# Nanobody design against a Thalassolituus glutaredoxin family protein

The target, a glutaredoxin family protein from Thalassolituus: MQRILILLIAAGAAYYVLNPSSSGTTPSAASGRVYIEPGAYRNVQVELYATDWCPYCKQARAFMDKEGISYIEYNVEQDVAALQRQKALLGEKYNPSKANVPFFVANGHTKKGYSEARFIKFLQIAAAAPK

The starting nanobody, numbered sequentially along its chain: QVQLVESGGGSVQAGGSLRLSCAASGKTFSIMLMGWFRQAPGKEREGVAALDVSSGSTYYADSVKGRFTVSLDNAKNTVYLQMNSLKPEDTALYYCAAMVPDPDSEDPGLLKYYWGQGTQVTVSA

Predicted complex (target, then binder):
């Protein structure tokens, strides 16, 4: 237990020592840099509104499983309360004549539809600017 | 634009079998899934079975698993539903559906549905 804590503290201390905040810059003349852990969007918890056999829902599940993203799934064909929540969250963007799944909620942000690049951007916004 | 023509519906006794067919025509190259939905009187339309055109993966509602089989003849752009061990609760209007990527640029990664006219399946006790 304590050996793990010592290693984590030492790694953190080494980072701050190797990268001191001098007035102005370290490797450039510009303003200071903010280190952002690559893949920080993986810590965002996602609510997925979906159906069992929607192919874009399948792609979203596969991505989240691969990246270790925690999610709760609601089946809008079997869960009337989930369907009503989805309609309320989408408001005027809910389209009864078209598909409305997959639909995502994370940290107060919402997204309809899935493509990997746009989903990563959605998660990055949700991580950086929680509502 | 995709057009769908269903056939094979009818009346059968419980325990019997029927085979539904759905031929797709028009711009069929963009179809991602073909499948079957059903609607009983007073109920909402529900998914029955679907097939991913590219992978051949199949999906079934729990109520039909082991009794129904969906298949595709790619050369004819025709999806089939083999329905065995039919029960009175399978009585419904069965719709063929073709699902394509929605061309709406606003939200990529959604489906657009094309529907057939429906074919009636009636299962008597």
């Amino acid at each position: 237990m304590q050996r793990i804590l010592i290693l984590l503290i030492a790694a953190g201390a080494a980072y701050y020592v190797l990268n001191p905040s001098s007035s102005g810059t370290t490797p450039s003349a510009a303003s200071g840099r903010v280190y952002i852990e690559p893949g920080a969007y993986r810590n965002v918890q996602v609510e997925l509104y979906a159906t069992d056999w929607c192919p874009y829902c399948k792609q979203a599940r596969a991505f989240m499983d691969k990246e270790g993203i925690s999610y709760i799934e609601y089946n809008v064909e079997q869960d009337v309360a989930a369907l009503q929540r989805q309609k309320a969250l989408l408001g005027e963007k809910y389209n009864p004549s078209k598909a409305n799944v997959p639909f995502f909620v994370a940290n107060g942000h919402t997204k309809k539809g899935y493509s990997e690049a746009r989903f990563i951007k959605f998660l990055q916004i949700a991580a950086a600017a929680p509502k | 634009q995709v057009q769908l023509v269903e056939s094979g519906g009818g009346s059968v006794q419980a325990g019997g079998s029927l085979r539904l067919s759905c031929a797709a025509s028009g711009k069929t190259f963009s179809i991602m899934l073909m499948g079957w939905f059903r609607q009983a009187p007073g109920k909402e339309r529900e998914g029955v079975a679907a097939l991913d055109v590219s992978s051949g993966s199949t999906y079934y509602a729990d109520s039909v698993k082991g009794r129904f089989t969906v298949s595709l003849d790619n050369a004819k752009n025709t999806v089939y539903l083999q329905m065995n061990s039919l029960k009175p609760e399978d009585t419904a209007l069965y719709y063929c559906a073709a699902m394509v990527p929605d061309p709406d640029s606003e939200d990529p990664g959604l489906l657009k549905y094309y529907w057939g006219q429906g074919t009636q399946v009636t299962v008597s006790a």

All structures and binding effects here are computed predictions, and none has been measured.

## The CDR3 and CDR1 loops

Step 1. Would Pro108Leu + Tyr113Met, both in CDR3, likely compromise the binder's hold on the target?

Result: Unlikely; the hold is predicted to tighten, and both mutations are kept. Leu108 rests against target Arg118, as proline did. Tyr113 only grazed target Ala99, whereas Met113 lies along Ser97, Lys98 and Ala99 and forms a backbone hydrogen bond with Ser97. Flexible methionine may fit this loop better, though other contacts also rearrange and neither mutation is tested alone.

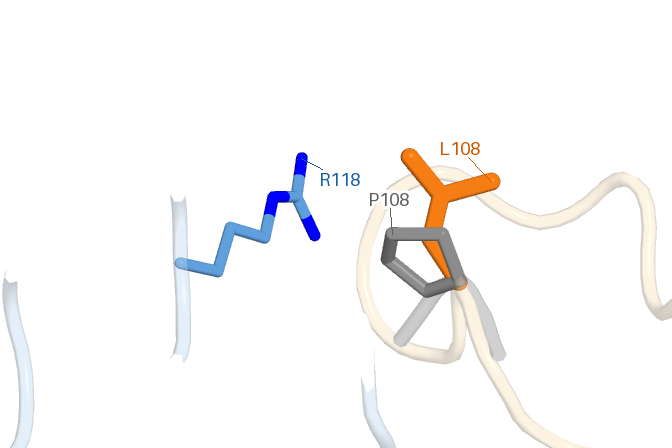
Pro108Leu beside target Arg118, with the old side chain gray, the new one orange and target residues blue. In every panel, a dashed line is a polar contact in that particular model; the text counts only contacts that most of the models share.

Step 2. Does Ser105Pro + Leu110Tyr, in CDR3, do anything to binding?

Result: Yes, it strengthens predicted binding, and both mutations carry forward. Pro105 keeps serine's backbone hydrogen bond to target Arg118 and may stiffen the loop. Tyr110 covers target Asn100, Val101, Lys112 and Gly113, as leucine did, and also reaches Pro102. Either change could be responsible.

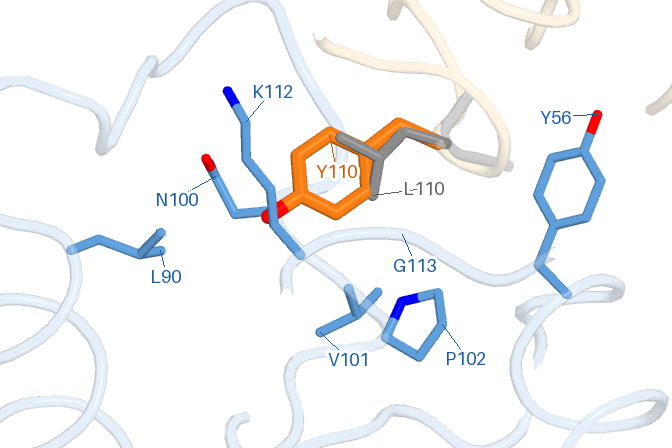
Leu110Tyr among target Asn100, Val101, Pro102, Lys112 and Gly113.

Step 3. Does Leu33Tyr, in CDR1, compromise binding relative to the best design so far?

Result: Yes, predicted binding falls sharply, so Leu33 stays. Tyrosine still touches target Pro55, but binder Met32 loses that contact and Pro105 loses its bond to target Arg118. The larger ring may disturb the fit more than a new hydrogen bond, from binder Tyr110 to the target's Asn100 backbone, can repay.

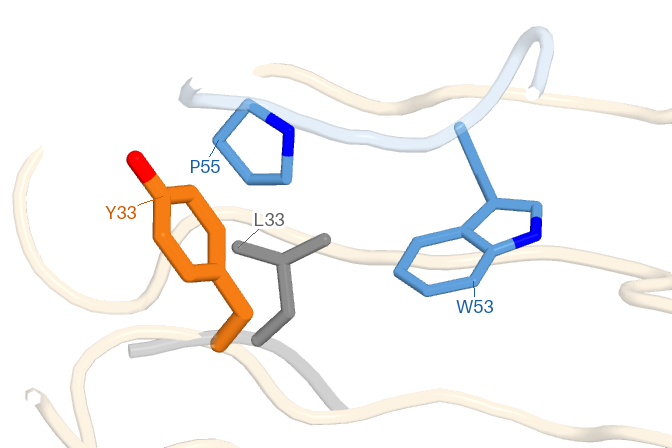
Leu33Tyr beside target Trp53 and Pro55.

## Loop contacts around target Lys98, Tyr114 and Tyr56

Step 4. Could Asp102Leu + Met113Ser, in CDR3, cost the binder some of its grip?

Result: Yes, the predicted grip loosens greatly, and the pair is dropped. No reliable binding arrangement emerges, so explanations rest on the old contacts. Leucine cannot replace Asp102's salt bridge to target Lys98, and serine is probably too short to cover the loop that Met113 lies along.

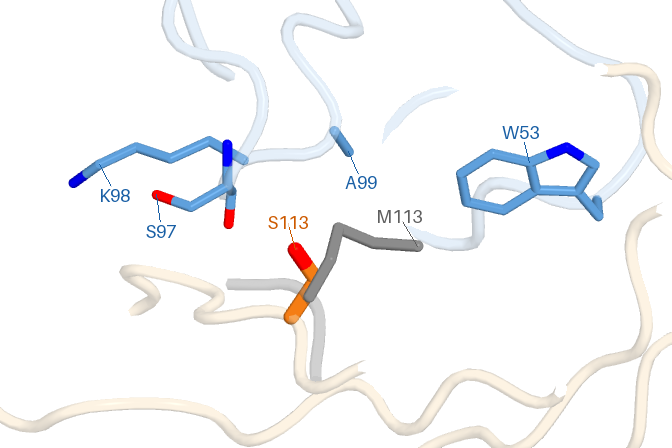
Met113Ser near target Trp53, Ser97, Lys98 and Ala99, with the variant overlaid on the earlier pose.

Step 5. Would Tyr59Met in CDR2 + Gly109Val in CDR3 likely compromise the hold?

Result: Yes, it is predicted to be far weaker, and neither is kept. The binder's placement becomes uncertain. Tyr59 had rested its ring on target Asp52 and Trp53, while Gly109 had formed a backbone hydrogen bond with target Tyr114. Losing the ring or crowding that close approach could each hurt.

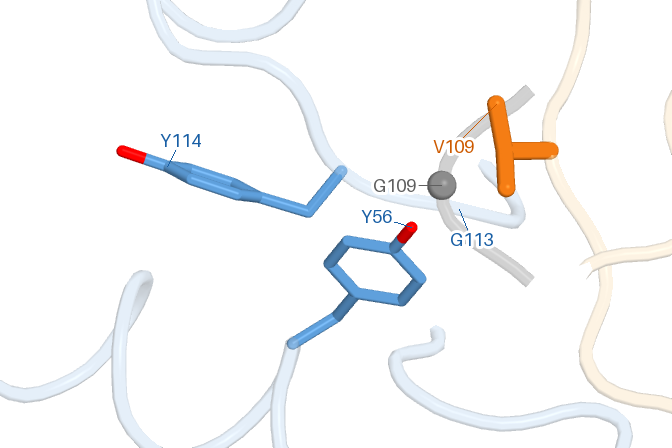
Gly109Val near target Tyr56, Gly113 and Tyr114.

Step 6. Does Glu106Ser + Gly109Lys, in CDR3, do anything to binding?

Result: Yes, it greatly weakens predicted binding and is set aside. The binder again has no dependable placement. Glu106 only brushed target Lys112, so suspicion falls on losing glycine, although the pair also adds net positive charge near a basic patch of the target.

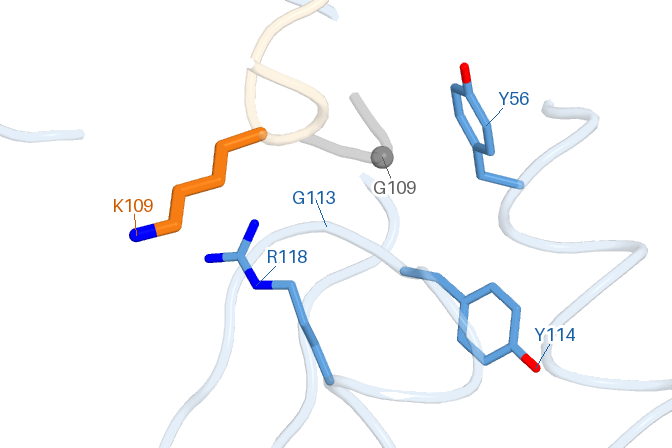
Gly109Lys near target Tyr56, Gly113, Tyr114 and Arg118, with the variant overlaid on the earlier pose.

Step 7. Does Pro101Trp, in CDR3, compromise binding relative to the best design so far?

Result: Yes, severely in the prediction, so Pro101 remains. Proline makes only glancing contact with target Tyr56, yet tryptophan leaves no trustworthy model of the complex. Proline may shape the loop, or there may be no room for a large ring.

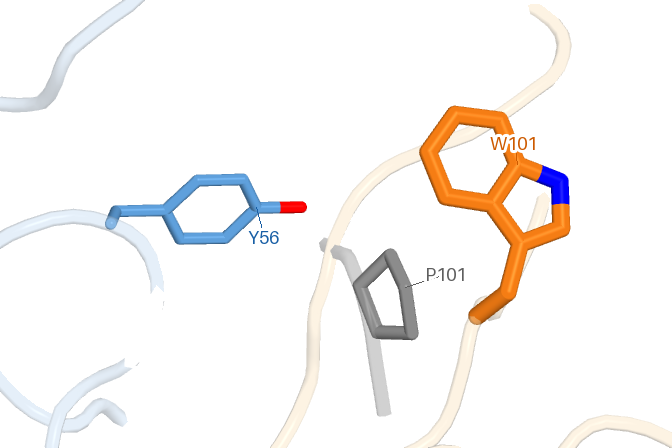
Pro101Trp beside target Tyr56, with the variant overlaid on the earlier pose.

## The CDR3 stretch from 108 to 111

Step 8. Could Tyr110Ile cost the binder some of its grip?

Result: No, the predicted grip tightens, and Ile110 joins the best design so far. It gives up target Pro102 but keeps Asn100, Val101, Lys112 and Gly113. The contacts alone do not explain the gain; a compact, branched hydrophobic side chain may simply sit more comfortably here.

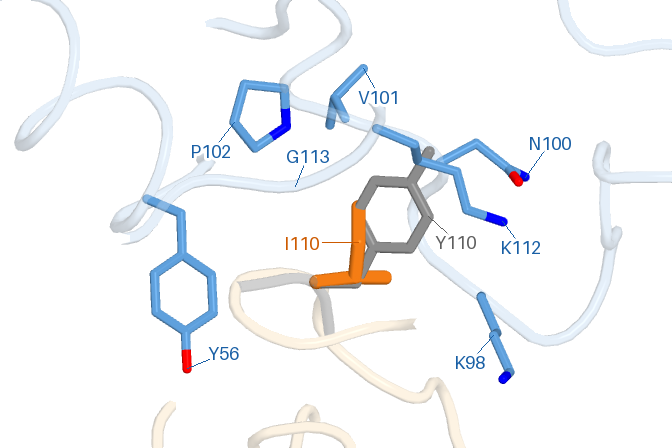
Tyr110Ile among target Asn100, Val101, Pro102, Lys112 and Gly113.

Step 9. Would Gly109Thr + Leu111Phe likely compromise the hold?

Result: Yes, a much weaker hold is expected, and both are discarded. The complex cannot be modelled with confidence. Leu111 had nestled against target Pro55 and Tyr56, its backbone hydrogen-bonded to that of Ala99. Both mutations add bulk where backbones meet, which may force the chains apart.

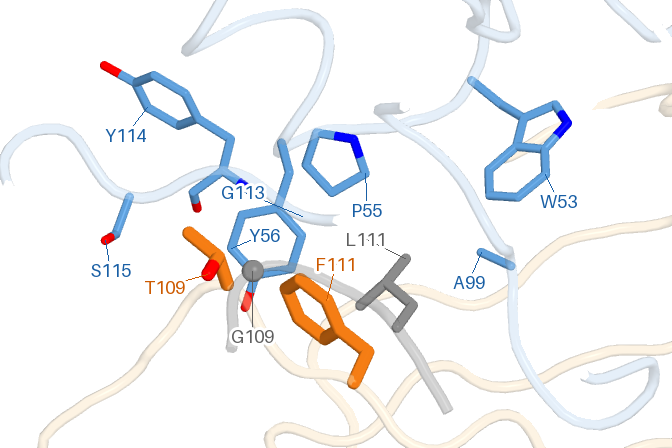
Gly109Thr + Leu111Phe near target Pro55, Tyr56, Ala99 and Tyr114, with the variant overlaid on the earlier pose.

Step 10. Does Leu108Pro + Ile110Leu do anything to binding?

Result: Yes, restoring these starting residues weakens predicted binding greatly, so Leu108 and Ile110 stay. Both positions keep their target partners. Binder Asp104 gains a salt bridge to target Lys98, while Pro105 loses its bond to Arg118. Altered loop shape is a possible cause, but these contacts hardly explain so large a drop.

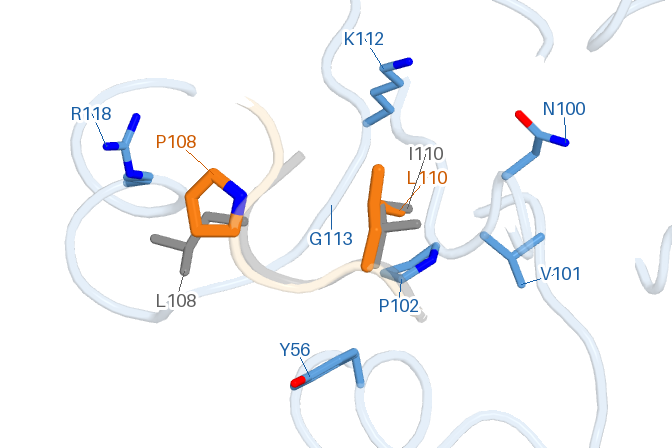
Leu108Pro + Ile110Leu near target Asn100, Val101, Lys112, Gly113 and Arg118.

## CDR2 and target Trp53

Step 11. Does Tyr59Arg compromise binding relative to the best design so far?

Result: Yes, predicted binding is weaker, and Tyr59 is retained. Arginine touches target Asp52 without forming a salt bridge, and it loses Trp53. This suggests that an aromatic ring against the tryptophan is worth more than an opposite charge beside the aspartate.

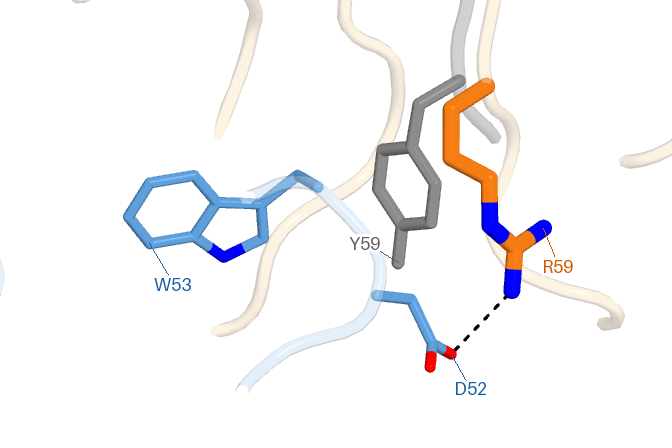
Tyr59Arg beside target Asp52 and Trp53.

Step 12. Could Tyr59Leu + Pro105Phe, in CDR2 and CDR3 respectively, cost the binder some of its grip?

Result: Yes, the computed grip is far looser, and the pair is rejected. No convincing placement is found. Leucine lacks the ring that met target Trp53, and phenylalanine may upset the backbone turn that bonded to target Arg118. Their effects cannot be separated.

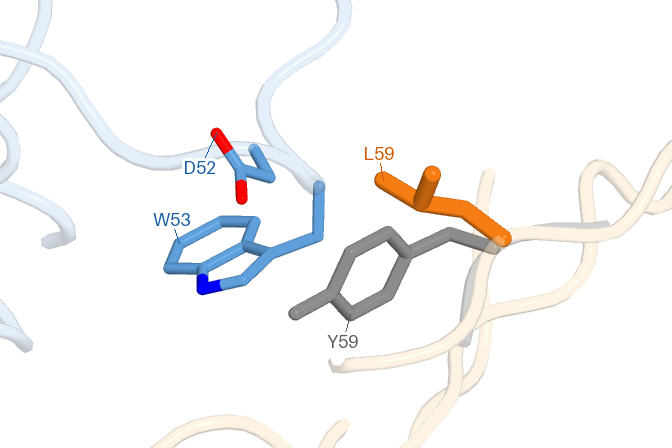
Tyr59Leu beside target Asp52 and Trp53, with the variant overlaid on the earlier pose.

## CDR3 and the target's basic side chains

Step 13. Would Leu108Ile likely compromise the hold?

Result: Unlikely; the predicted hold stays about the same, and Leu108 is left in place. Both isomers lie against target Arg118, presumably offering it similar hydrophobic surface.

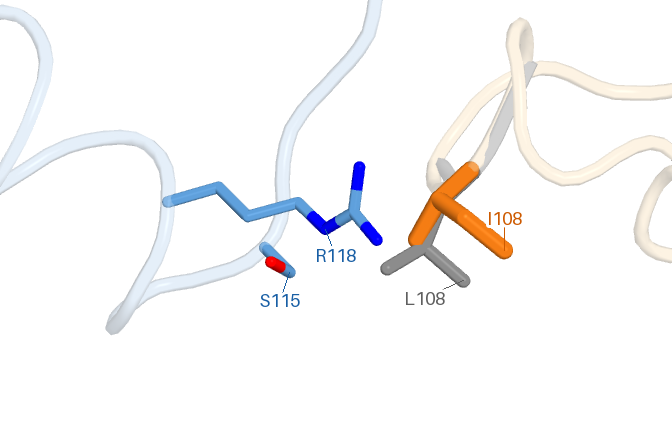
Leu108Ile near target Ser115 and Arg118.

Step 14. Does Asp102Thr + Leu111Gly do anything to binding?

Result: Yes, predicted binding weakens greatly, and neither is adopted. Thr102 loses the salt bridge to target Lys98 and finds no lasting partner. Gly111 loses target Pro55 and Tyr56 and only skims Ala99. The binder shifts, also breaking Met113's backbone bond to target Ser97. Removing charge and packing together probably unseats the loop.

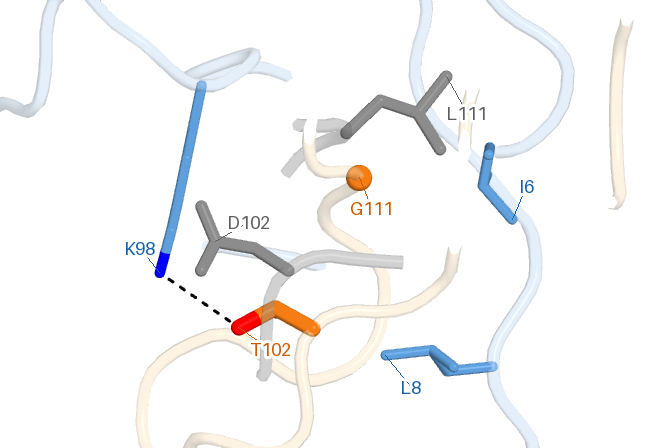
Asp102Thr + Leu111Gly with target Ile6, Leu8 and Lys98, and the old binder overlaid on the new pose.

Step 15. Does Leu108Val + Met113Ser compromise binding relative to the best design so far?

Result: Yes, it lowers predicted binding and is not kept. Val108 still meets target Arg118, but Ser113 holds none of methionine's contacts with target Trp53, Ser97, Lys98 and Ala99. The binder moves, and its framework residues Phe37, Glu44 and Gly47 lose contacts. Serine is the likelier cause, though it is not tested alone.

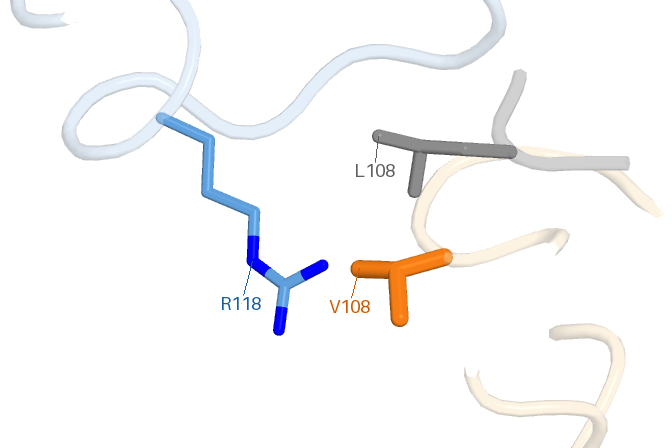
Leu108Val beside target Arg118, with the old binder overlaid on the new pose.

Step 16. Could Asp107Asn cost the binder some of its grip?

Result: Yes, the predicted grip loosens, so Asp107 stays. Asparagine still touches target Lys98 but loses the salt bridges to Lys98 and Lys112. Since the side chains are similar in size, the negative charge is probably what matters.

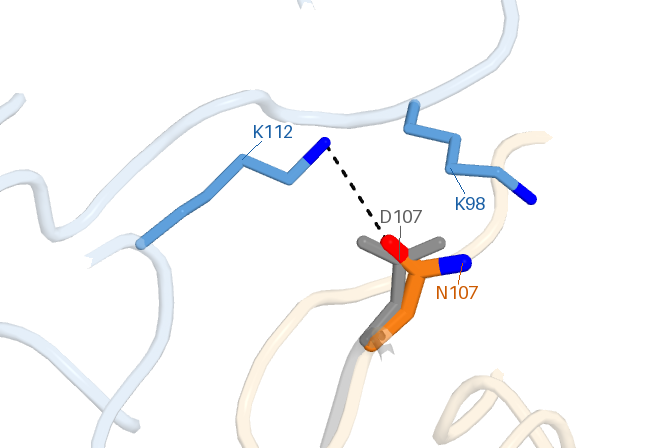
Asp107Asn near target Lys98 and Lys112.

## What this target wants from a binder

The best design overall comes from step 8. It carries Ser105Pro + Pro108Leu + Leu110Ile + Tyr113Met and is predicted to bind far better than the starting nanobody.

Its sequence: QVQLVESGGGSVQAGGSLRLSCAASGKTFSIMLMGWFRQAPGKEREGVAALDVSSGSTYYADSVKGRFTVSLDNAKNTVYLQMNSLKPEDTALYYCAAMVPDPDPEDLGILKMYWGQGTQVTVSA

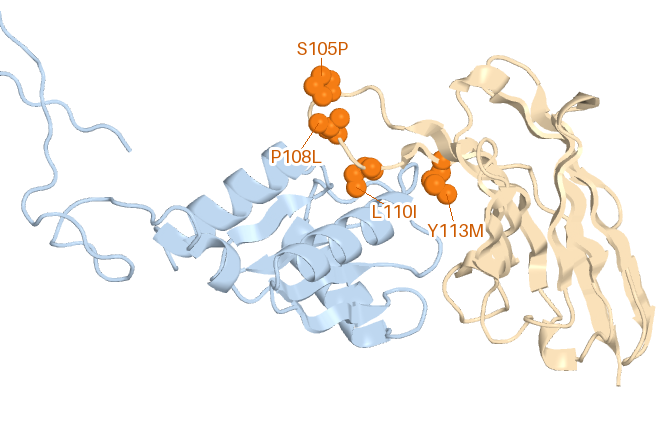
The final complex, with the target pale blue, the binder pale orange and side chains that differ from the start as orange spheres.

The predictions favor an interface carried mainly by CDR3. Acidic Asp102 and Asp107 face target Lys98, with Asp107 also reaching Lys112. Hydrophobic side chains do the packing: leucine or isoleucine at 108 against target Arg118, isoleucine at 110 by Val101, leucine at 111 on Pro55 and Tyr56, and methionine at 113 along Ser97 to Ala99. Pro105 and Gly109 supply backbone hydrogen bonds, and Pro101 may support the loop's shape. Outside CDR3, the favored residues are aromatic Tyr59 against target Trp53 and aliphatic Leu33 against Pro55.

The predictions argue against large rings at binder positions 33 and 101, arginine at 59 and loss of the charge at 107. On evidence from paired mutations only, they also discourage replacing Gly109, neutralizing Asp102, resizing Leu111 or shortening Met113.